# Side-chain swaps in a nanobody against a Bacteroidota single-stranded DNA-binding protein

The target was a single-stranded DNA-binding protein from Bacteroidota, or possibly one domain of it: MRGMNRVMLVGNLGKDPEVKILGDGISVARIQLATTEVFRDKDGTAKADTQWHTVIFWRGLAELAGKYLRKGSLVYVEGKMRYRKYEDKEGVMRYVAEVMANHLLMLDKRMSESKVDDSVEELLPF

The starting binder was a nanobody (VHH): QVQLQESGGGLVQAGGSLRLSCAASGNISSNSPMGWYRQAPGKEREFVAAILSGDITLYADSVKGRFTISRDNAKNTVYLQMNSLKPEDTAVYYCASGFLRYWGQGTQVTVSS

The predicted pose of the binder on its target:
Amino acid sequence: MRGMNRVMLVGNLGKDPEVKILGDGISVARIQLATTEVFRDKDGTAKADTQWHTVIFWRGLAELAGKYLRKGSLVYVEGKMRYRKYEDKEGVMRYVAEVMANHLLMLDKRMSESKVDDSVEELLPF
Amino acid sequence: QVQLQESGGGLVQAGGSLRLSCAASGNISSNSPMGWYRQAPGKEREFVAAILSGDITLYADSVKGRFTISRDNAKNTVYLQMNSLKPEDTAVYYCASGFLRYWGQGTQVTVSS
């Protein structure tokens, strides 16, 4: 029996995507995605619980994220959780949880905000 | 390769109904997220409705309660049932895959007053 690892998020970007091109030419993009849920506390007062998620896009999806997404963009992302650790410049161990996305839908009116080069015709891998 | 083909547009009187279809072909998962978008003359393309993995649906506020998105995974087809149509709904309607890379060519919906 194999496990299941699926994450689905709807939320807003907290800042513009960070896009890098790696040494082998592969694009990677990172976004900070906020999801907000409203609930009532013990006193009946309405509260908001906002959680922040790091979402990683690779290759063509990274390029699309860089072209279309901006601070405040409302998106649906789907992917899998990945947990990793690394040592920072000061020698401190850091622990991160990331969503490795393989689906992206834009859910707001900002699709044409930046001009897009339509020369890309290839099917993106996933 | 993914190809998307919209159909079902046309001319309808205000208050009327239309059902749009988006047939997907090629290498696409039957449970992939799909969306409907629209573009009126002189305006930016805007989100209308989406159907996500697990058949969770999302709607723009302007269409909530009037439009229903659904799909038939056996036919790889997504539908947009549009009821209580208004002249403001006049636009070219496009379907898109969850990668936003693949769009159909669009189908015109015109709502007369």
């Amino acid at each position: 029996m194999r496990g299941m690892n699926r994450v689905m998020l709807v939320g807003n970007l907290g800042k513009d995507p960070e896009v890098k091109i790696l040494g082998d030419g592969i694009s990677v993009a990172r976004i900070q995605l906020a999801t907000t849920e409203v609930f009532r506390d013990k006193d009946g007062t309405a509260k908001a619980d906002t959680q922040w998620h790091t979402v990683i896009f690779w290759r063509g999806l990274a390029e699309l994220a860089g072209k279309y997404l901006r601070k405040g963009s409302l998106v649906y992302v789907e992917g899998k959780m990945r947990y990793r650790k690394y040592e920072d410049k000061e020698g401190v161990m850091r622990y991160v949880a990331e969503v490795m996305a393989n689906h992206l839908l834009m859910l707001d009116k900002r699709m044409s905000e930046s001009k897009v080069d339509d020369s890309v015709e290839e099917l993106l891998p996933f | 390769q993914v190809q998307l083909q919209e159909s079902g547009g046309g001319l309808v009187q205000a208050g009327g109904s239309l059902r749009l279809s988006c047939a997907a072909s090629g290498n696409i998962s039957s449970n992939s997220p799909m969306g409907w978008y629209r573009q009126a003359p002189g305006k930016e393309r805007e989100f209308v409705a989406a159907i996500l993995s697990g058949d969770i649906t999302l709607y723009a506020d302007s269409v909530k309660g009037r439009f229903t998105i659904s799909r038939d995974n056996a036919k790889n087809t997504v539908y947009l049932q549009m009821n209580s149509l208004k002249p403001e709904d006049t636009a070219v309607y496009y379907c898109a895959s969850g990668f936003l890379r693949y769009w159909g060519q669009g189908t015109q919906v015109t709502v007369s007053s």

Residues are numbered sequentially along each chain, not by an antibody scheme. Every structure and every effect on binding described here was predicted by computation, not measured.

The site centered on the target's strand from His103 to Met106, the neighboring strand carrying Tyr76 and Glu78, and the loop from Leu107 to Met111. The nanobody's CDR1 and CDR2 lay against the strands, while CDR3 paired backbone to backbone with target Leu104. The framework also took part: its Tyr37 hydrogen-bonded to the backbone of target Met106, and its Glu46, Phe47 and Trp103 met the loop.

## P33L

The first candidate put leucine in place of CDR1 Pro33, which nestled against target Tyr76, His103 and Leu105. Predicted binding was greatly reduced relative to the starting design. No reliable binding mode emerged, perhaps because leucine needed more room than the compact proline ring.

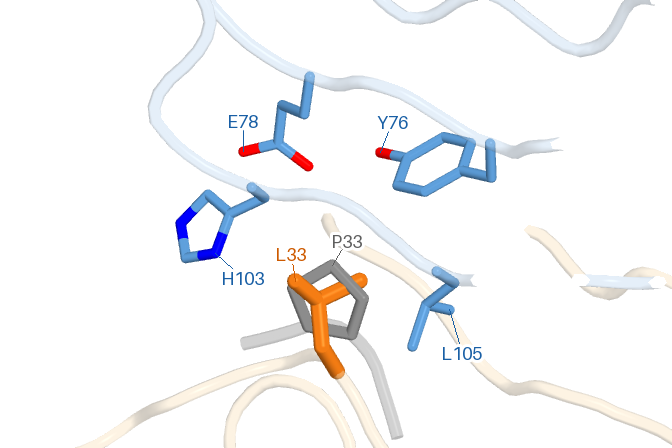
P33L is shown with the old side chain in gray, the new one in orange, and target Tyr76, Glu78, His103 and Leu105 in blue. The close-ups each come from a single predicted structure, whose polar contacts are dashed; only those that persist from model to model count as bonds in the text.

## S53Y/G98M

Ser53 in CDR2 hydrogen-bonded to target Glu78, and Gly98 in CDR3 made the backbone bond to target Leu104. Enlarging both was computed to be highly unfavorable. The binder could not be placed with confidence, and crowding at either position might have been responsible.

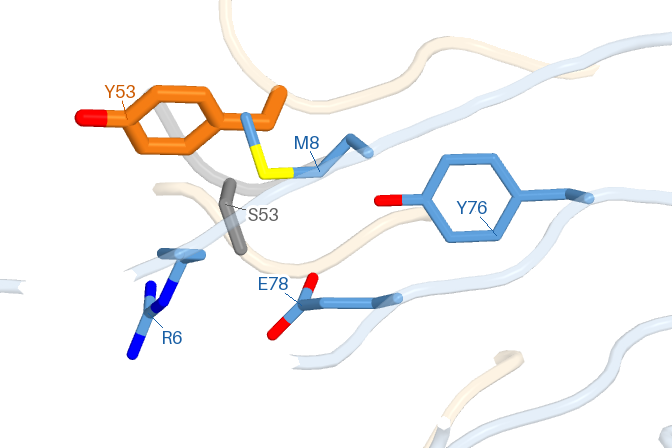
S53Y is shown with target Arg6, Met8, Tyr76 and Glu78.

## S53G/F99W

This candidate removed the Ser53 hydroxyl that bonded to target Glu78 and enlarged CDR3 Phe99, which rested on target His103. Predicted binding was essentially unchanged, and the starting design remained the current lead.

The Gly53 backbone hydrogen-bonded to target Tyr76, while Trp99 only grazed target Leu61, Leu64, Asn102 and Leu104. Binder Leu58 also gained a contact with target Val10. Gains may have offset losses, but the two swaps could not be judged separately.

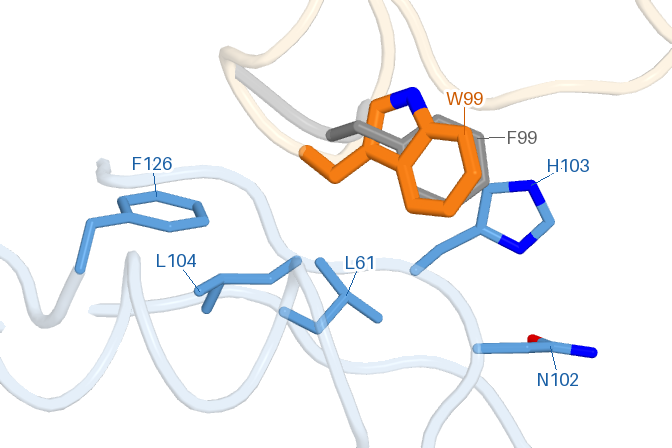
F99W appears with target Leu61, Asn102, His103 and Leu104.

## P33K/S53R

Long, positively charged side chains replaced binder Pro33, seated against target Tyr76, His103 and Leu105, and binder Ser53, the partner of target Glu78. The candidate was far inferior by the score and gave no trustworthy pose. Any attraction to the glutamate was probably outweighed by the difficulty of fitting these residues where small ones had been.

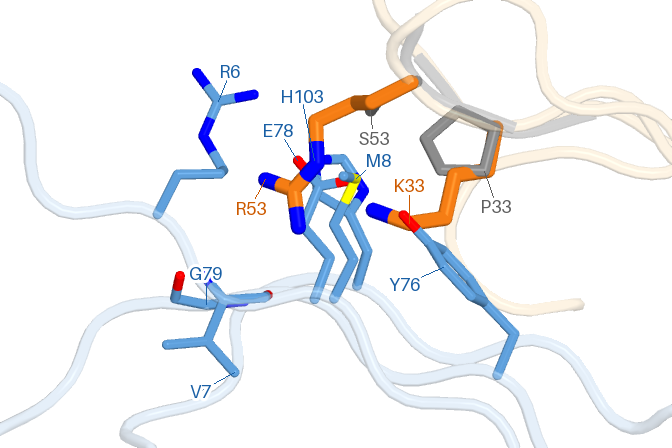
P33K/S53R is laid onto the earlier design's pose, near target Arg6, Tyr76, Glu78 and His103.

## P33M

Methionine, flexible and unbranched, next took the place of binder Pro33 against target Tyr76, His103 and Leu105. Predicted binding was reduced. The loss was smaller than with leucine, but the pose was again uncertain, suggesting that hydrophobicity could not substitute for proline's shape or backbone rigidity.

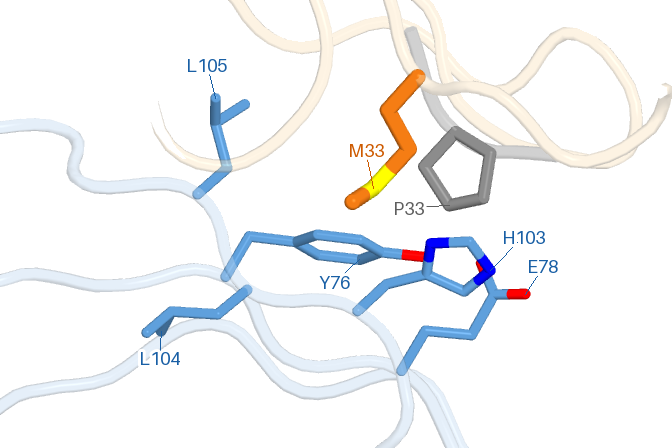
P33M is shown among target Tyr76, Glu78, His103 and Leu105.

## L100Y

Leu100 in CDR3, which leaned on target Met106, became tyrosine. This candidate was superior by the score and became the current lead. Tyr100 made only glancing contact with target Phe126, so its contacts did not explain the gain.

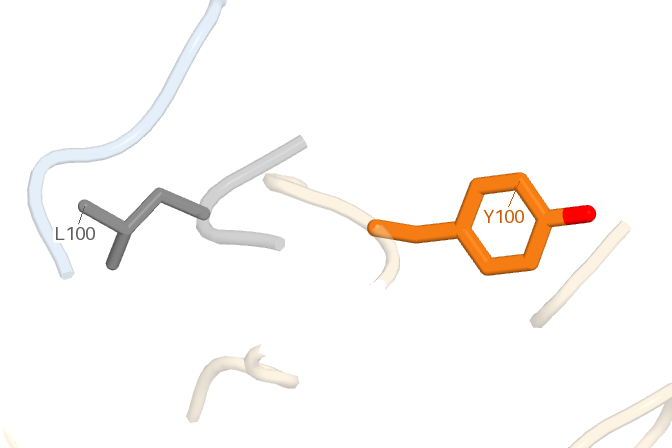
L100Y is shown with the old binder laid onto the new pose and no target residue near enough to draw.

## G98T/Y102I

Two CDR3 residues changed together: Gly98, backbone-bonded to target Leu104, and Tyr102, which brushed target Phe126. Against the L100Y lead, the pair was computed to be unfavorable.

Thr98 lay against target Leu105 and Phe126, but the backbone bond was gone. Ile102 scarcely reached target Leu124, and binder Ile56 picked up target Met8. Losing the backbone pairing was a plausible cause, although neither swap was tested alone.

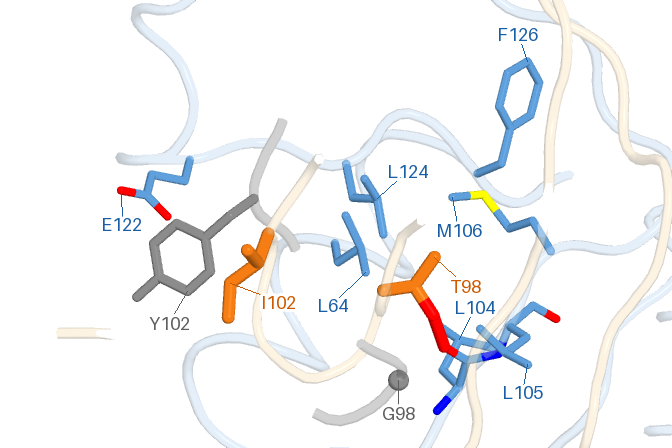
G98T/Y102I appears with target Leu104, Leu105, Leu124 and Phe126.

## A96M

Ala96, at the base of CDR3, had no persistent target contact before its swap to methionine. Predicted binding stayed about the same, and the swap was not kept. Met96 did reach target Met106, but the added contact may have merely repaid the cost of ordering a flexible side chain.

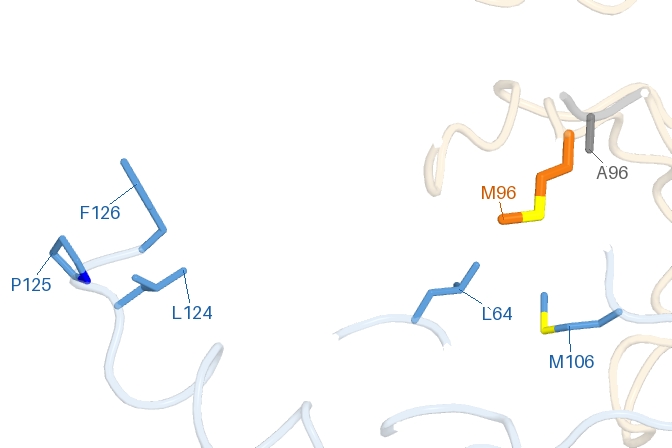
A96M is shown with target Leu64, Met106 and Phe126.

## L52R

Arginine replaced CDR2 Leu52, which sat against target Tyr76. Predicted binding was sharply reduced, and no dependable pose remained. A long, charged side chain was probably a poor match for this largely nonpolar patch, where it would have had to shed water.

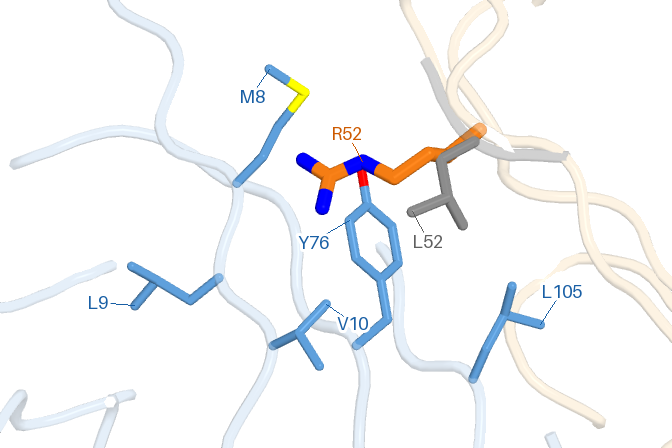
L52R is laid onto the earlier design's pose, beside target Met8, Val10, Tyr76 and Leu105.

## L52M/R101L

Here binder Leu52, on target Tyr76, became methionine, and CDR3 Arg101, on Leu64 of the target's helix, became leucine. The result was inferior by the score. Both new residues kept the same partners, so the contacts offered no clear explanation, and the loss could not be assigned to either swap.

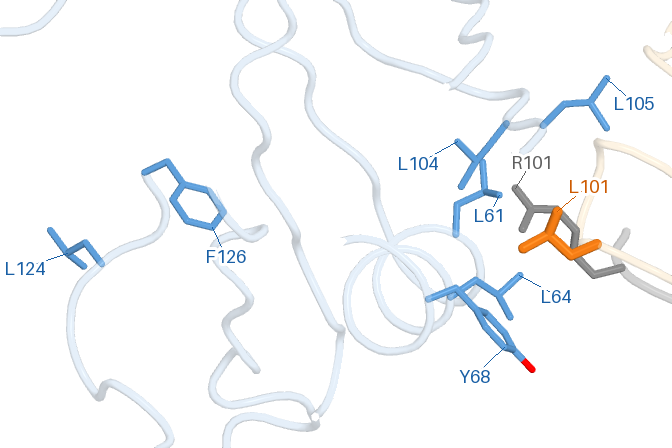
R101L appears with target Leu61, Leu64 and Tyr68.

## L52I/F99A

Binder Leu52, against target Tyr76, became isoleucine. Binder Phe99, by now only skimming target Leu61, Asn102 and His103, was cut back to alanine. Predicted binding was improved, and both swaps joined L100Y in the current lead.

Ile52 stayed on target Tyr76, and Ala99 kept the same faint contacts. Elsewhere, binder Tyr37 gained packing against target Met106, while binder Arg101 reached target Gly60 and formed a salt bridge with target Glu63. Removing an underused ring may have let CDR3 settle, though isoleucine could equally have contributed.

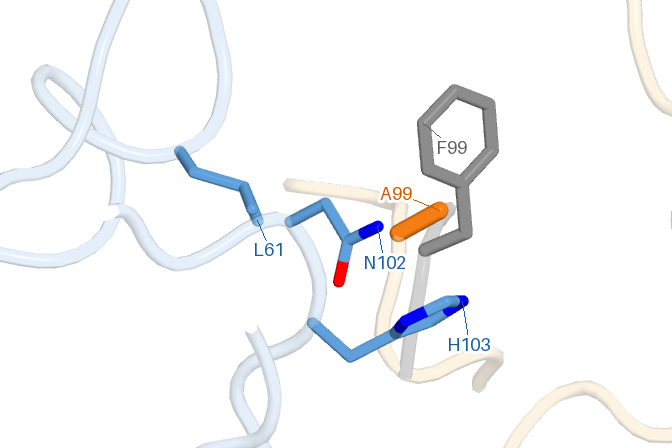
F99A is shown with target Leu61, Asn102 and His103.

## S53D

Binder Ser53, hydrogen-bonded to target Glu78, became aspartate. The swap was computed to be unfavorable. Asp53 formed a salt bridge with target Arg6 and touched target Met8, but lost the original hydrogen bond. Replacing a donor with a negative charge near the glutamate probably cost more than the new bridge returned.

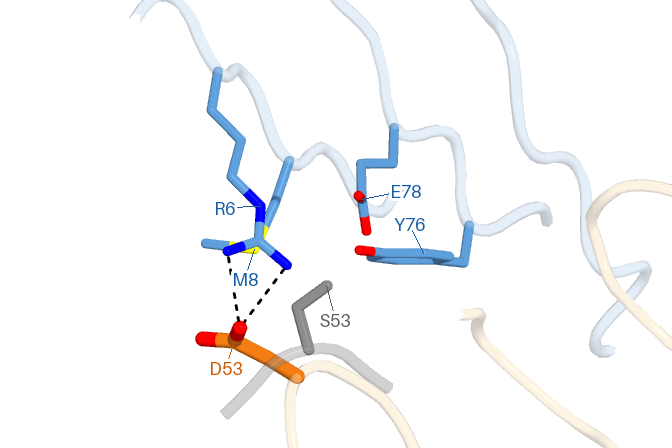
S53D appears among target Arg6, Met8, Tyr76 and Glu78.

## R101E

This swap reversed the charge of binder Arg101, which lay on target Gly60 and Leu64 and paired with target Glu63. Predicted binding was improved, and R101E was carried into the current lead.

Glu101 kept the contact with target Leu64, formed a salt bridge with target Lys67, and both packed against and hydrogen-bonded to target Tyr68. The helix thus offered partners for either charge, and glutamate apparently fitted better because it could engage the lysine and the tyrosine together.

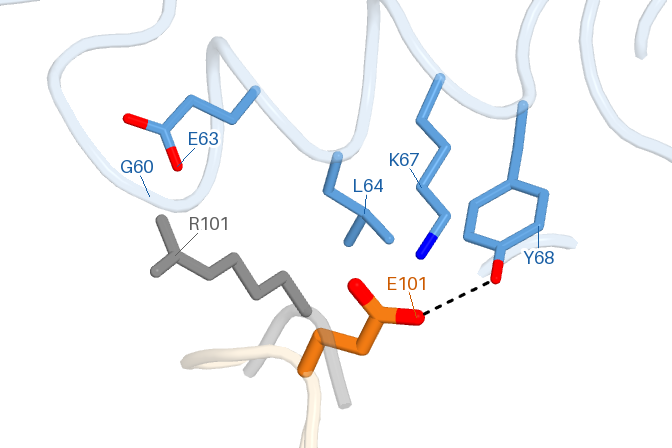
R101E is shown with target Gly60, Glu63, Leu64, Lys67 and Tyr68.

## S53G

Glycine replaced binder Ser53, this time as a single swap, removing the hydroxyl that bonded to target Glu78. By the score, the candidate was far inferior to the current lead.

Gly53 had only marginal contact with target Met8, Tyr76 and Glu78, which suggested that the serine's hydrogen bond mattered. In the earlier, neutral S53G/F99W candidate, the backbone bond to target Tyr76 or the different CDR3 may have compensated.

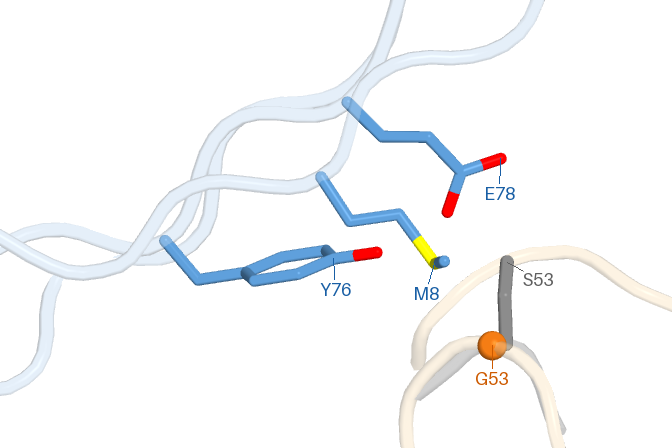
S53G is shown with the old binder laid onto the new pose, near target Met8, Tyr76 and Glu78.

## A50L

Ala50 in CDR2, just within reach of target Leu105, was enlarged to leucine. This was computed to be strongly unfavorable, and the complex had no well-defined arrangement. The alanine's light contact probably did not mean that there was space to fill.

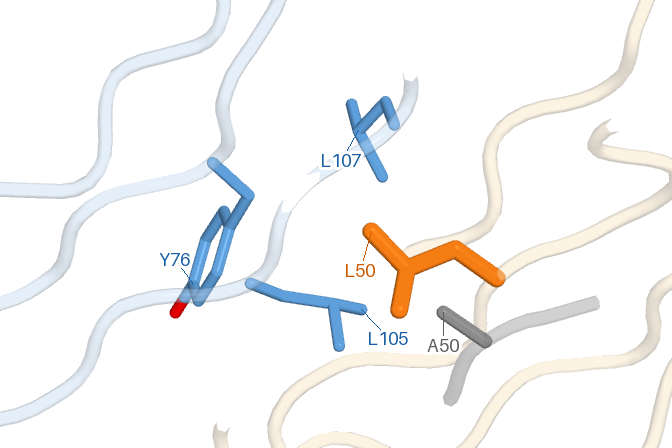
A50L appears with target Tyr76, Leu105 and Leu107.

## G98I

Isoleucine replaced binder Gly98 at the backbone pairing with target Leu104. Predicted binding was much reduced, with no convincing pose. Other residues can make the same backbone bond in principle, so the likely problem was a side chain obstructing the close approach, consistent with the candidates carrying methionine or threonine here.

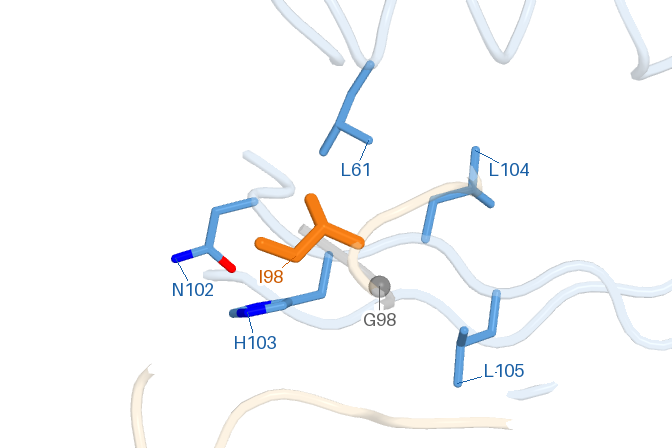
G98I is laid onto the earlier design's pose, beside target Leu61, His103, Leu104 and Leu105.

## P33L on the current lead

Binder Pro33 still sat against target Tyr76, His103 and Leu105 when leucine was tried in the updated background. The candidate was far inferior by the score and could not be reliably positioned. The swaps accumulated elsewhere had apparently not relaxed the preference for proline.

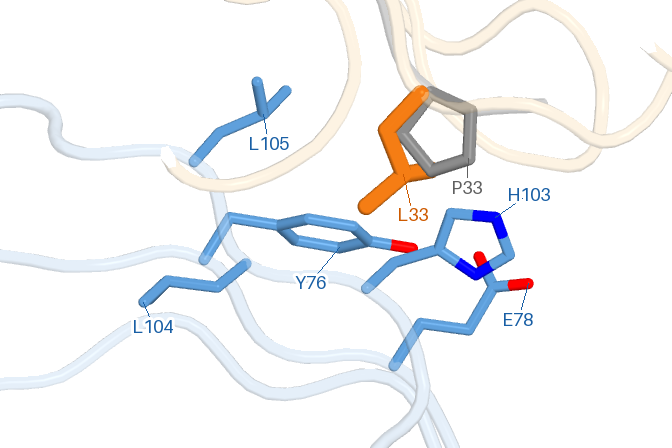
P33L is laid onto the earlier design's pose, among target Tyr76, Glu78, His103 and Leu105.

## I52P

Proline replaced binder Ile52, which rested on target Tyr76. The swap was computed to be very unfavorable and left the binding mode unresolved. Proline restricts the backbone and lacks an amide hydrogen, so it may have distorted CDR2 as well as shortening the side chain's reach.

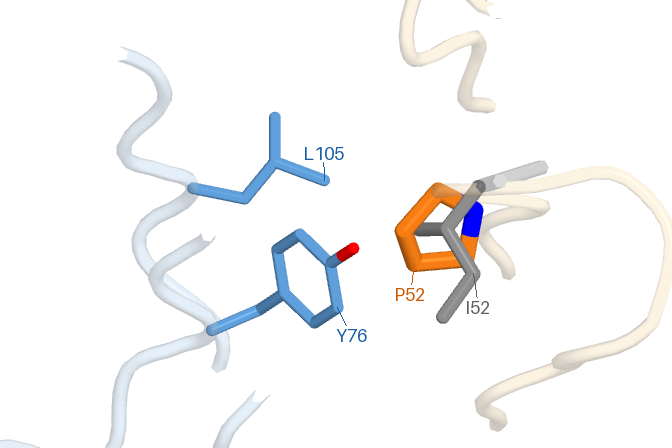
I52P is shown with target Tyr76 and Leu105.

## The final design: L52I/F99A/L100Y/R101E

The best design overall was the lead established by R101E: QVQLQESGGGLVQAGGSLRLSCAASGNISSNSPMGWYRQAPGKEREFVAAIISGDITLYADSVKGRFTISRDNAKNTVYLQMNSLKPEDTAVYYCASGAYEYWGQGTQVTVSS

Its predicted binding was greatly improved over the start, and its interface was modelled with confidence.

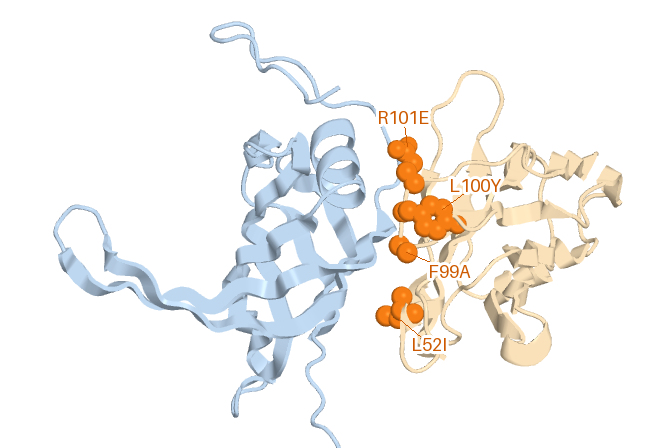
The whole final complex is shown with the target in pale blue, the binder in pale orange and the L52I/F99A/L100Y/R101E side chains as orange spheres.

## What this target wants from a binder

Against the target's strands, the predictions favored a close fit of compact residues. These were binder Pro33 on target Tyr76, His103 and Leu105, binder Ser53 hydrogen-bonded to target Glu78, and binder Gly98 paired with target Leu104. Binder position 52 suited a branched aliphatic residue on target Tyr76.

The modelled interface also rested on residues that were never varied. Binder Ser32 hydrogen-bonded to target His103, while framework Tyr37, Glu44 to Phe47, and Trp103 held the target's stretch from Met106 to Ser112.

CDR3 offered the most room for change. The predictions favored glutamate at 101, facing target Leu64, Lys67 and Tyr68, and tyrosine at 100 for reasons the contacts left unclear. Alanine sufficed at 99, at least alongside Ile52. They argued against extra bulk at binder positions 33, 50 and 98, arginine or proline at 52, and giving up the serine at 53, even for a new salt bridge.